Target, a sequence listed as cingulin from Streptococcus and possibly a single domain: MVTVLDQNENKINSLKLNLEKLEDNYHRENMEIEDKLYSLEDKKNELETYLQEVYEETSHFLRQNDSDGSTFMSLNRIIESYQMELIDEYENYKQTIIVQEENSRTQFLKDRVKLENDISSLEGRKYY

Starting binder, an 83-residue minibinder: RPKLAAEGYGGTAVAKIIELLDRFEEFLVENLDDEDAKEYKAFVKKVKKKLKKKADDDDDDDDEDDKKEAMELAEEFAASLAQ

A model of the two together, with the target as the first chain:
């Protein structure tokens, strides 16, 4: 037979399990977000390397065929424009991931406070 | 392997670098002698192969609007370099 005290103890234990699951899920989400940020930066660095290779090879052929340097200045401008686009897209994706991290943290803190308050309320009632 | 936001970034950025290579190839092939043009084409093919191998791991969006935009940018680059 389950008493009112036993029902409260079972409910407290269930809420504590949910709190543990909430914390585990938040930790897992953080690890996924960190993986996303690392992969994004790694991809940006790799693509910048390819862009530099294109610049160097194109510069090589232009120096052999560009006596006054005007074409070389155009190459520099175009490469810089693509480099800026690459960085701008990186920052946009990075900002999206940062927002995801802030939303995850905010929701976690909100849910944790609610569970902690529910647990504290039930534990305080044990003596009344 | 987890799905990463970097996959979207990688696909878009790869497409832009391929577009750039096409623009440079069109201009340089017209302005280099046959031997140098062949050598530059081989370089472009090599880099494209590396980039497309990476993009095949990532989903790549290639439609008619992108192709038309690439043609317009290549014409603008060629006109700029001719100045």
């Amino acid at each position: 037979m389950v008493t009112v005290l036993d029902q409260n103890e079972n409910k407290i234990n269930s809420l504590k399990l949910n709190l543990e699951k909430l914390e585990d899920n938040y930790h897992r989400e953080n690890m996924e977000i960190e993986d996303k940020l690392y992969s994004l930066e790694d991809k940006k660095n790799e693509l910048e390397t390819y862009l530099q290779e294109v610049y160097e090879e194109t510069s090589h052929f232009l120096r052999q065929n560009d006596s006054d340097g005007s074409t070389f200045m155009s190459l520099n401008r175009i490469i810089e424009s693509y480099q800026m686009e690459l960085i701008d897209e990186y920052e946009n994706y990075k900002q999206t991931i940062i927002v995801q991290e802030e939303n995850s943290r905010t929701q976690f803190l909100k849910d944790r406070v609610k569970l902690e308050n529910d647990i504290s309320s039930l534990e305080g009632r044990k003596y009344y | 392997r987890p799905k990463l936001a970097a996959e979207g970034y990688g696909g878009t950025a790869v497409a832009k670098i391929i577009e750039l290579l096409d623009r440079f190839e069109e201009f340089l092939v017209e302005n280099l002698d046959d031997e140098d043009a062949k050598e530059y084409k081989a370089f472009v093919k090599k880099v494209k192969k590396k980039l497309k191998k990476k993009a095949d791991d990532d989903d790549d969006d290639d439609d008619e609007d992108d192709k038309k935009e690439a043609m317009e940018l290549a014409e603008e680059f060629a006109a700029s370099l001719a100045q």

The site is a long helical surface running from about Lys36 to Gln100 of the target, where leucines, isoleucines and aromatic rings lie among charged side chains. All structures and binding effects here come from computation, not measurement. Each candidate makes replacements in the binder and is compared with the reference, the best design up to that point.

## Positions 9 and 14

Q: Binder Tyr9 lies among target Leu40, Lys43, Lys44, Leu86, Glu89, Tyr90 and Tyr93, hydrogen bonding to the Leu86 backbone. Binder Val14 grazes target Leu47. What does Tyr9→Phe + Val14→Ile do?

A: The modelled interface improves, and this becomes the reference. Phe9 keeps the same neighbours, loses the bond to Leu86 and gains backbone hydrogen bonds with Lys43 and Tyr93. Ile14 rests against Leu47. The ring probably matters more than its hydroxyl, though either replacement could explain the gain.

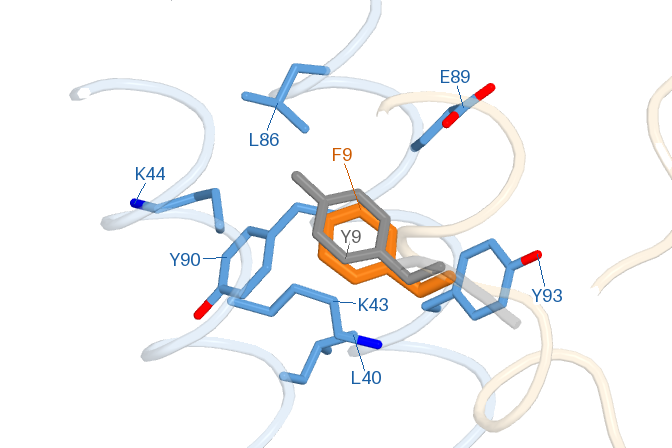
Tyr9→Phe among target Leu40, Lys43, Lys44, Leu86, Glu89, Tyr90 and Tyr93, with the old side chain gray, the new one orange and target residues blue. Dashes in these pictures mark polar contacts in a single prediction; the text counts only contacts that most of the models share.

## Positions 10, 23 and 28

Q: Binder Gly10 skims target Lys43 and Leu47, Arg23 has no steady partner, and Leu28 meets target Leu62. How does Gly10→Gln + Arg23→His + Leu28→Met fare?

A: It is predicted to stabilize the complex, and all three are carried forward. The pose shifts, Gln10 meets Lys43, and Met28 spans target Thr58, Phe61 and Leu62, while His23 still lacks a steady contact. Methionine's flexible reach may suit this largely nonpolar patch, but its effect is not isolated.

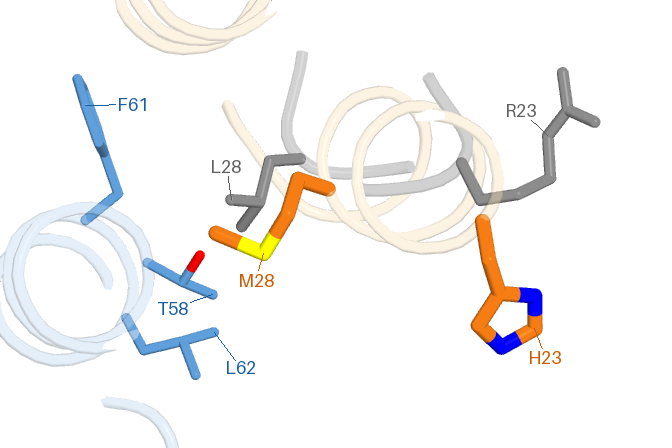
Leu28→Met and Arg23→His, with target Thr58, Phe61 and Leu62.

## Positions 6 and 16

Q: Binder Ala6 has no steady contact, and Lys16 forms a salt bridge with target Glu85. What follows from Ala6→Thr + Lys16→Ile?

A: The modelled interaction gets stronger, making this the new reference. Thr6 only brushes target Lys36. Ile16 lies against target Tyr82 and Glu85, and binder His23 now touches and hydrogen bonds to Tyr82. Better coverage of that ring may outweigh the lost salt bridge.

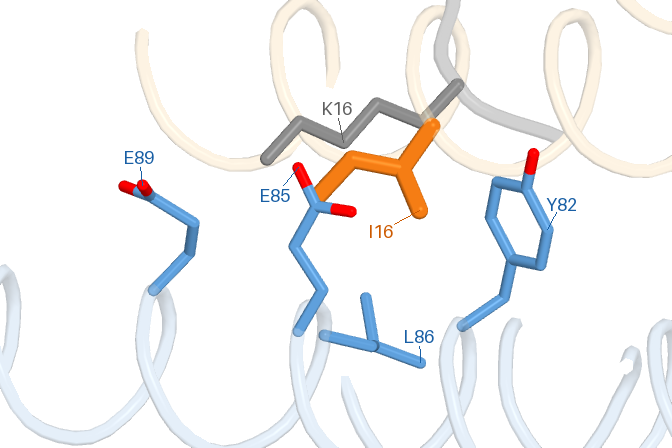
Lys16→Ile beside target Tyr82, Glu85, Leu86 and Glu89.

## Positions 9, 47 and 77

Q: Binder Phe9 occupies the pocket between target Leu40 and Tyr90, Val47 touches target Tyr50, and Phe77 meets target Glu57 and Phe61. What about Phe9→Gln + Val47→Phe + Phe77→Leu?

A: This is predicted to be strongly deleterious and is dropped. No reliable binding arrangement emerges. Polar glutamine plausibly cannot substitute for a buried ring, although the other replacements may contribute.

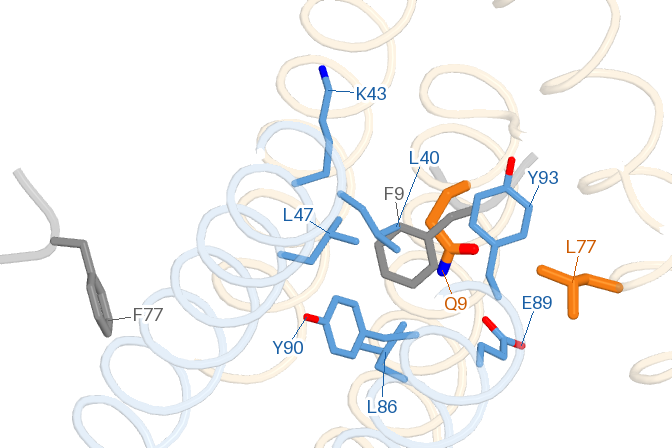
Phe9→Gln and Phe77→Leu, with target Leu40, Lys43, Leu47, Leu86, Glu89, Tyr90 and Tyr93.

## Positions 16 and 27

Q: Binder Ile16 contacts target Tyr82 and Glu85, while Phe27 covers target Thr71, Ser74, Leu75 and Ile78. What is the effect of Ile16→Val + Phe27→Leu?

A: The modelled interface deteriorates, so the reference stays. Val16 retains only Tyr82, and Leu27 only Leu75. Both side chains are smaller and probably leave target surface uncovered.

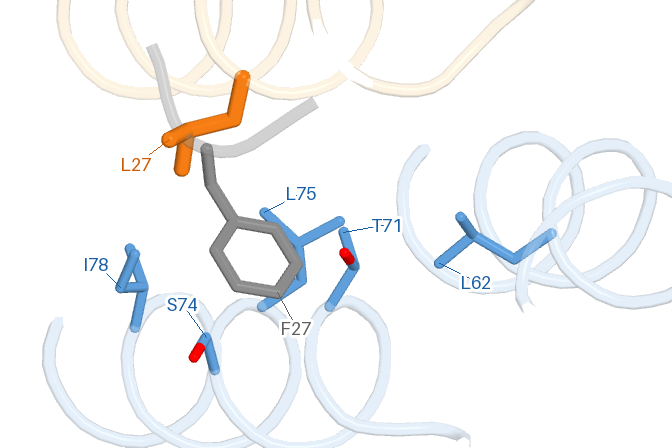
Phe27→Leu near target Leu62, Thr71, Ser74, Leu75 and Ile78.

## Positions 5, 40 and 47

Q: Binder Ala5 touches target Tyr93, and Val47 target Tyr50. Binder Tyr40 lies on target Thr58 and Phe61, hydrogen bonding to Thr58. How does Ala5→Arg + Tyr40→Arg + Val47→Thr compare?

A: It is predicted to destabilize the complex severely and is set aside. The model cannot place the binder with confidence. Adding charge or polarity at these packing positions is a likely cause.

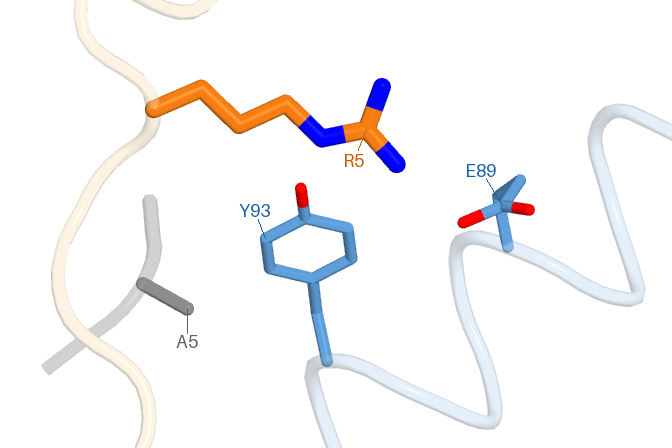
Ala5→Arg near target Glu89 and Tyr93, with the variant laid onto the earlier design's pose.

## Positions 20, 21 and 28

Q: Binder Leu20 sits against target Leu51, Ile79 and Tyr82, Leu21 against Val54, and Met28 against Thr58, Phe61 and Leu62. What happens with Leu20→Phe + Leu21→Met + Met28→Ile?

A: The modelled interaction gets weaker, and nothing is kept. Phe20 adds Val54 and Met21 retains it, but Ile28 misses Phe61. Binder Ile16 also loses target Tyr82, and Phe27 loses Leu75. The bulkier ring may be displacing its neighbours.

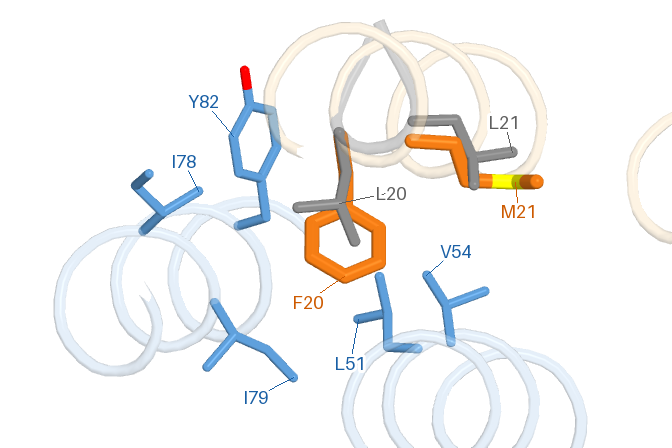
Leu20→Phe and Leu21→Met, with target Leu51, Val54, Ile78, Ile79 and Tyr82.

## Positions 9 and 28

Q: With binder Phe9 in its pocket and Met28 on the patch around target Phe61, what does Phe9→Trp + Met28→Leu bring?

A: A large destabilization is predicted, with no trustworthy pose, and the reference stands. Earlier designs accommodated Leu28, so suspicion falls on tryptophan being too large for the pocket.

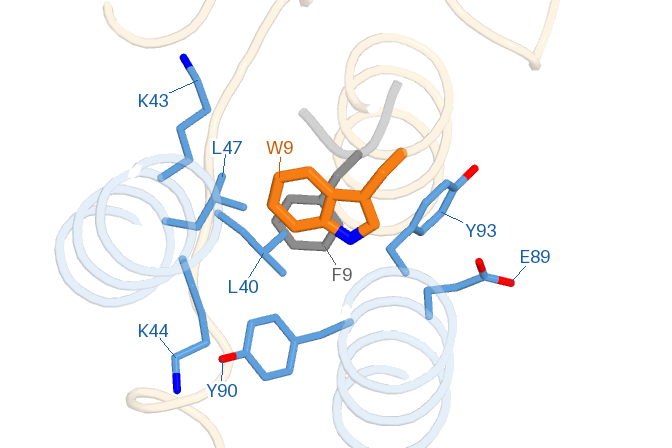
Phe9→Trp among target Leu40, Lys43, Lys44, Leu47, Glu89, Tyr90 and Tyr93.

## Positions 19, 21 and 27

Q: Binder Glu19 touches target Tyr82 near the like-charged Glu85, Leu21 meets target Val54, and Phe27 covers the patch around target Leu75. Where does Glu19→Tyr + Leu21→Met + Phe27→Tyr lead?

A: The modelled interface deteriorates sharply, and the candidate is discarded. Tyr19 hardly reaches Tyr82, while Met21 keeps Val54. Tyr27 meets target Leu62 and hydrogen bonds to Thr71 but leaves Ser74, Leu75 and Ile78. Binder His23 also loses its bond to Tyr82. The new hydrogen bond seems poor compensation for the lost packing.

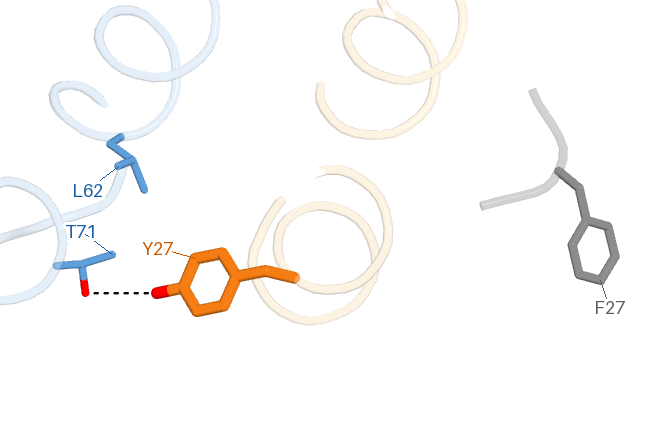
Phe27→Tyr near target Leu62 and Thr71, with the old binder laid onto the new pose.

## Positions 23 and 50

Q: Binder His23 contacts target Ile78 and hydrogen bonds to Tyr82, while binder Lys50 grazes target Tyr50. What comes of His23→Asp + Lys50→Arg?

A: It is predicted to be neutral and is not adopted. Asp23 keeps the bond to Tyr82 but loses Ile78, and Arg50 hydrogen bonds to Tyr50. These changes may be minor or may cancel.

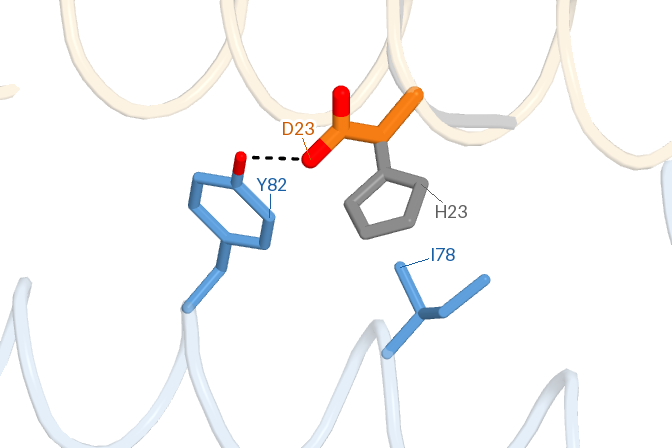
His23→Asp beside target Ile78 and Tyr82.

## Positions 16 and 28

Q: Binder Ile16 lies on target Tyr82 and Glu85, and Met28 on target Thr58, Phe61 and Leu62. How does Ile16→Met + Met28→Phe perform?

A: The modelled interaction gets much weaker, so neither is retained. Met16 keeps both partners, but Phe28 misses Phe61, and binder Gly8 loses its backbone bond to target Tyr93. A rigid ring may fit poorly at 28, though the contacts only partly explain so large a drop.

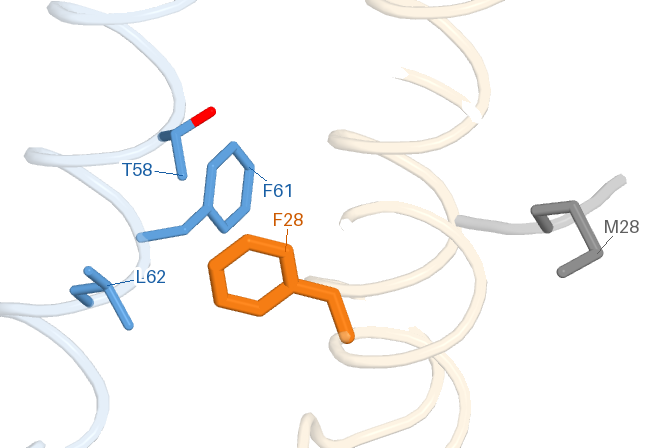
Met28→Phe near target Thr58, Phe61 and Leu62, with the old binder laid onto the new pose.

## Positions 4, 9 and 51

Q: Binder Leu4 touches target Lys36 and Gln100, Phe9 fills its pocket, and Leu51 meets target Tyr50. What does Leu4→Met + Phe9→Met + Leu51→Ile change?

A: The set is predicted to be highly deleterious and is dropped. Ile51 keeps Tyr50, but Met4 has no steady partner and Met9 reaches only target Leu40, Tyr90 and Tyr93. A slim chain apparently fills less of the pocket than a ring.

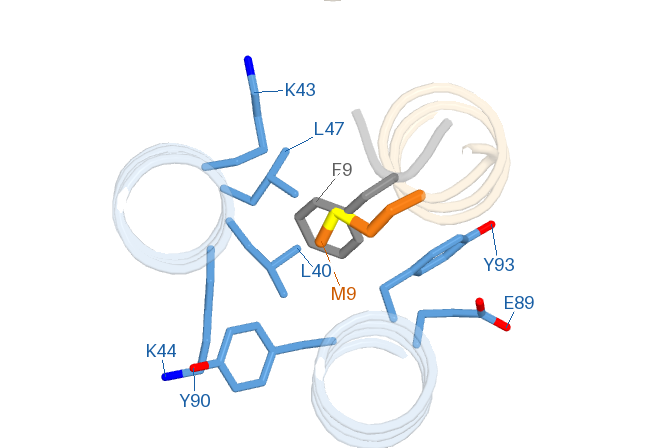
Phe9→Met among target Leu40, Lys43, Lys44, Leu47, Glu89, Tyr90 and Tyr93.

## Positions 3 and 9

Q: Binder Lys3 just brushes target Thr96, while Phe9 is enclosed by target side chains. What results from Lys3→Glu + Phe9→Ile?

A: The modelled interface deteriorates greatly, leaving no dependable pose, and the reference holds. Since Lys3 touches so little, branched isoleucine fitting the pocket badly is the likelier cause.

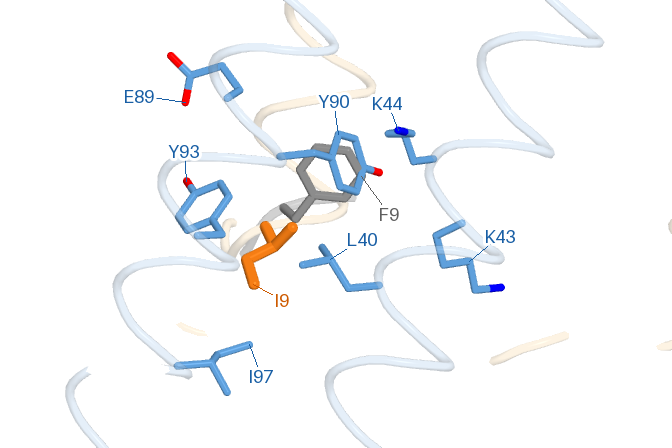
Phe9→Ile among target Leu40, Lys43, Lys44, Glu89, Tyr90, Tyr93 and Ile97.

## Positions 4 and 9

Q: Binder Leu4 rests on target Lys36 and Gln100, beyond the pocket holding Phe9. What about Leu4→Phe + Phe9→Met?

A: This is predicted to destabilize the complex heavily and is not kept. The binder's placement becomes uncertain, suggesting that a ring at 4 cannot make up for one removed from 9.

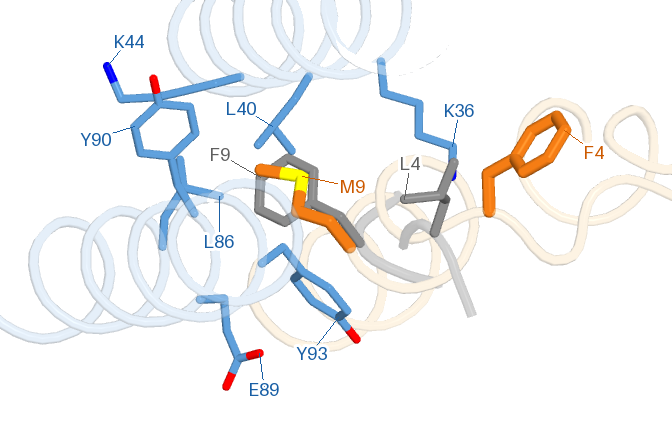
Phe9→Met and Leu4→Phe, with target Lys36, Leu40, Lys44, Leu86, Glu89, Tyr90 and Tyr93.

## Positions 33 and 81

Q: Binder Asp33 makes a backbone hydrogen bond with target Asn65, and Leu81 has no steady contact. What does Asp33→Glu + Leu81→Arg do?

A: The modelled interaction is essentially unchanged, as is the reference. Glu33 only grazes Asn65, and Arg81 finds no lasting partner. Both positions appear peripheral.

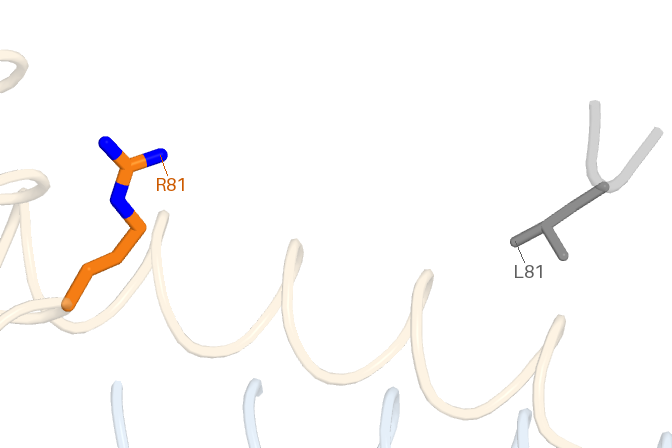
Leu81→Arg, with the old binder laid onto the new pose and no target residue close enough to draw.

## Positions 2 and 81

Q: Neither binder Pro2 nor Leu81 steadily touches the target. How does Pro2→Met + Leu81→Glu fare?

A: A neutral effect is predicted, and the pair is left behind. Neither new residue engages the target, which probably explains why position 81 accepts either charge.

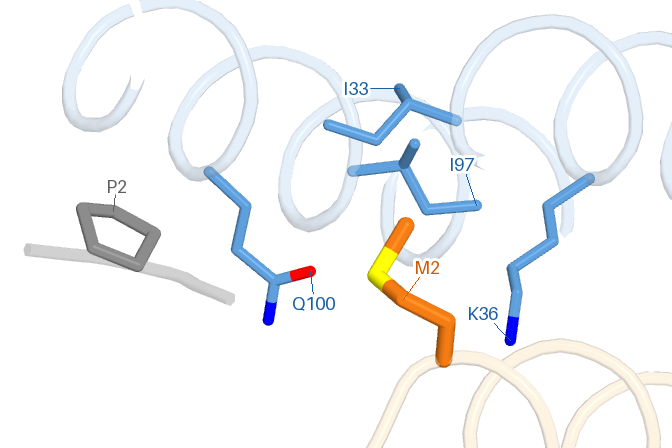
Pro2→Met near target Ile33, Lys36, Ile97 and Gln100, with the old binder laid onto the new pose.

## Positions 20 and 36

Q: Binder Leu20 nestles against target Leu51, Ile79 and Tyr82, and Asp36 hydrogen bonds to target Asn65. What follows from Leu20→Lys + Asp36→Tyr?

A: The modelled interaction gets far weaker, and the reference remains. Lys20 keeps Tyr82, adding a backbone bond to it and a salt bridge with target Glu85, but abandons Leu51 and Ile79. Tyr36 trades its hydrogen bond for packing against target Gln64 and Asn65. The salt bridge probably cannot repay the lost hydrophobic contact.

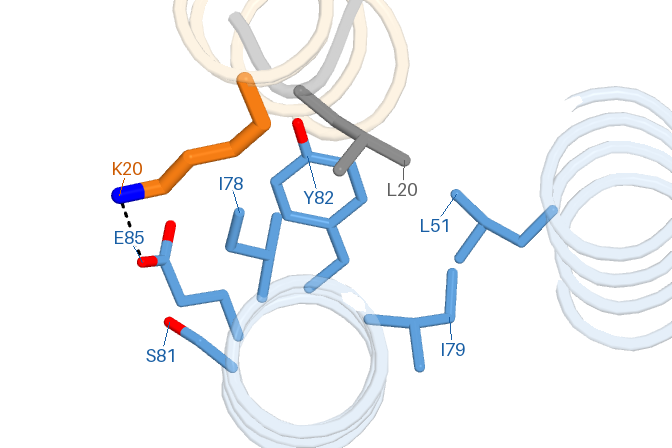
Leu20→Lys with target Leu51, Ile78, Ile79, Ser81, Tyr82 and Glu85.

## The best design and what the target wants

The best design carries Ala6→Thr + Tyr9→Phe + Gly10→Gln + Val14→Ile + Lys16→Ile + Arg23→His + Leu28→Met. It is predicted to bind far better than the start, with a confidently modelled interface.

Final sequence: RPKLATEGFQGTAIAIIIELLDHFEEFMVENLDDEDAKEYKAFVKKVKKKLKKKADDDDDDDDEDDKKEAMELAEEFAASLAQ

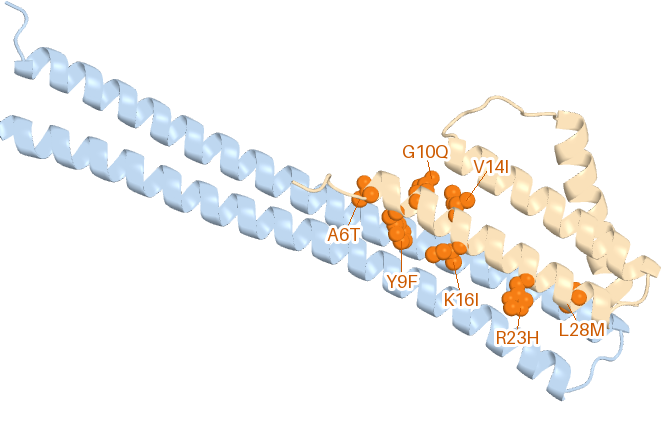
The whole final complex, with the target pale blue, the binder pale orange and side chains that differ from the start as orange spheres.

The predictions favor a mostly hydrophobic face along the binder's first helix, though replacements always came in groups, so individual preferences are inferences. Position 9 wants a phenylalanine-sized ring in the pocket lined by target Leu40, Tyr90 and Tyr93. Binder Ile16 and Leu20 suit the surface around target Tyr82, Phe24 and Phe27 cover target Leu75 and Ile78, and flexible Met28 reaches target Phe61. From the second helix, binder Tyr40 meets target Thr58 and Phe61, while Val47 and Leu51 lie on target Tyr50.

Binder positions 2, 33 and 81 look tolerant, and 23 and 50 accept the polar alternatives tried. The predictions disfavor larger or nonaromatic residues at 9, shrinking 16 and 27, extra rings at 20 or 28, and giving up hydrophobic packing for a new hydrogen bond or salt bridge.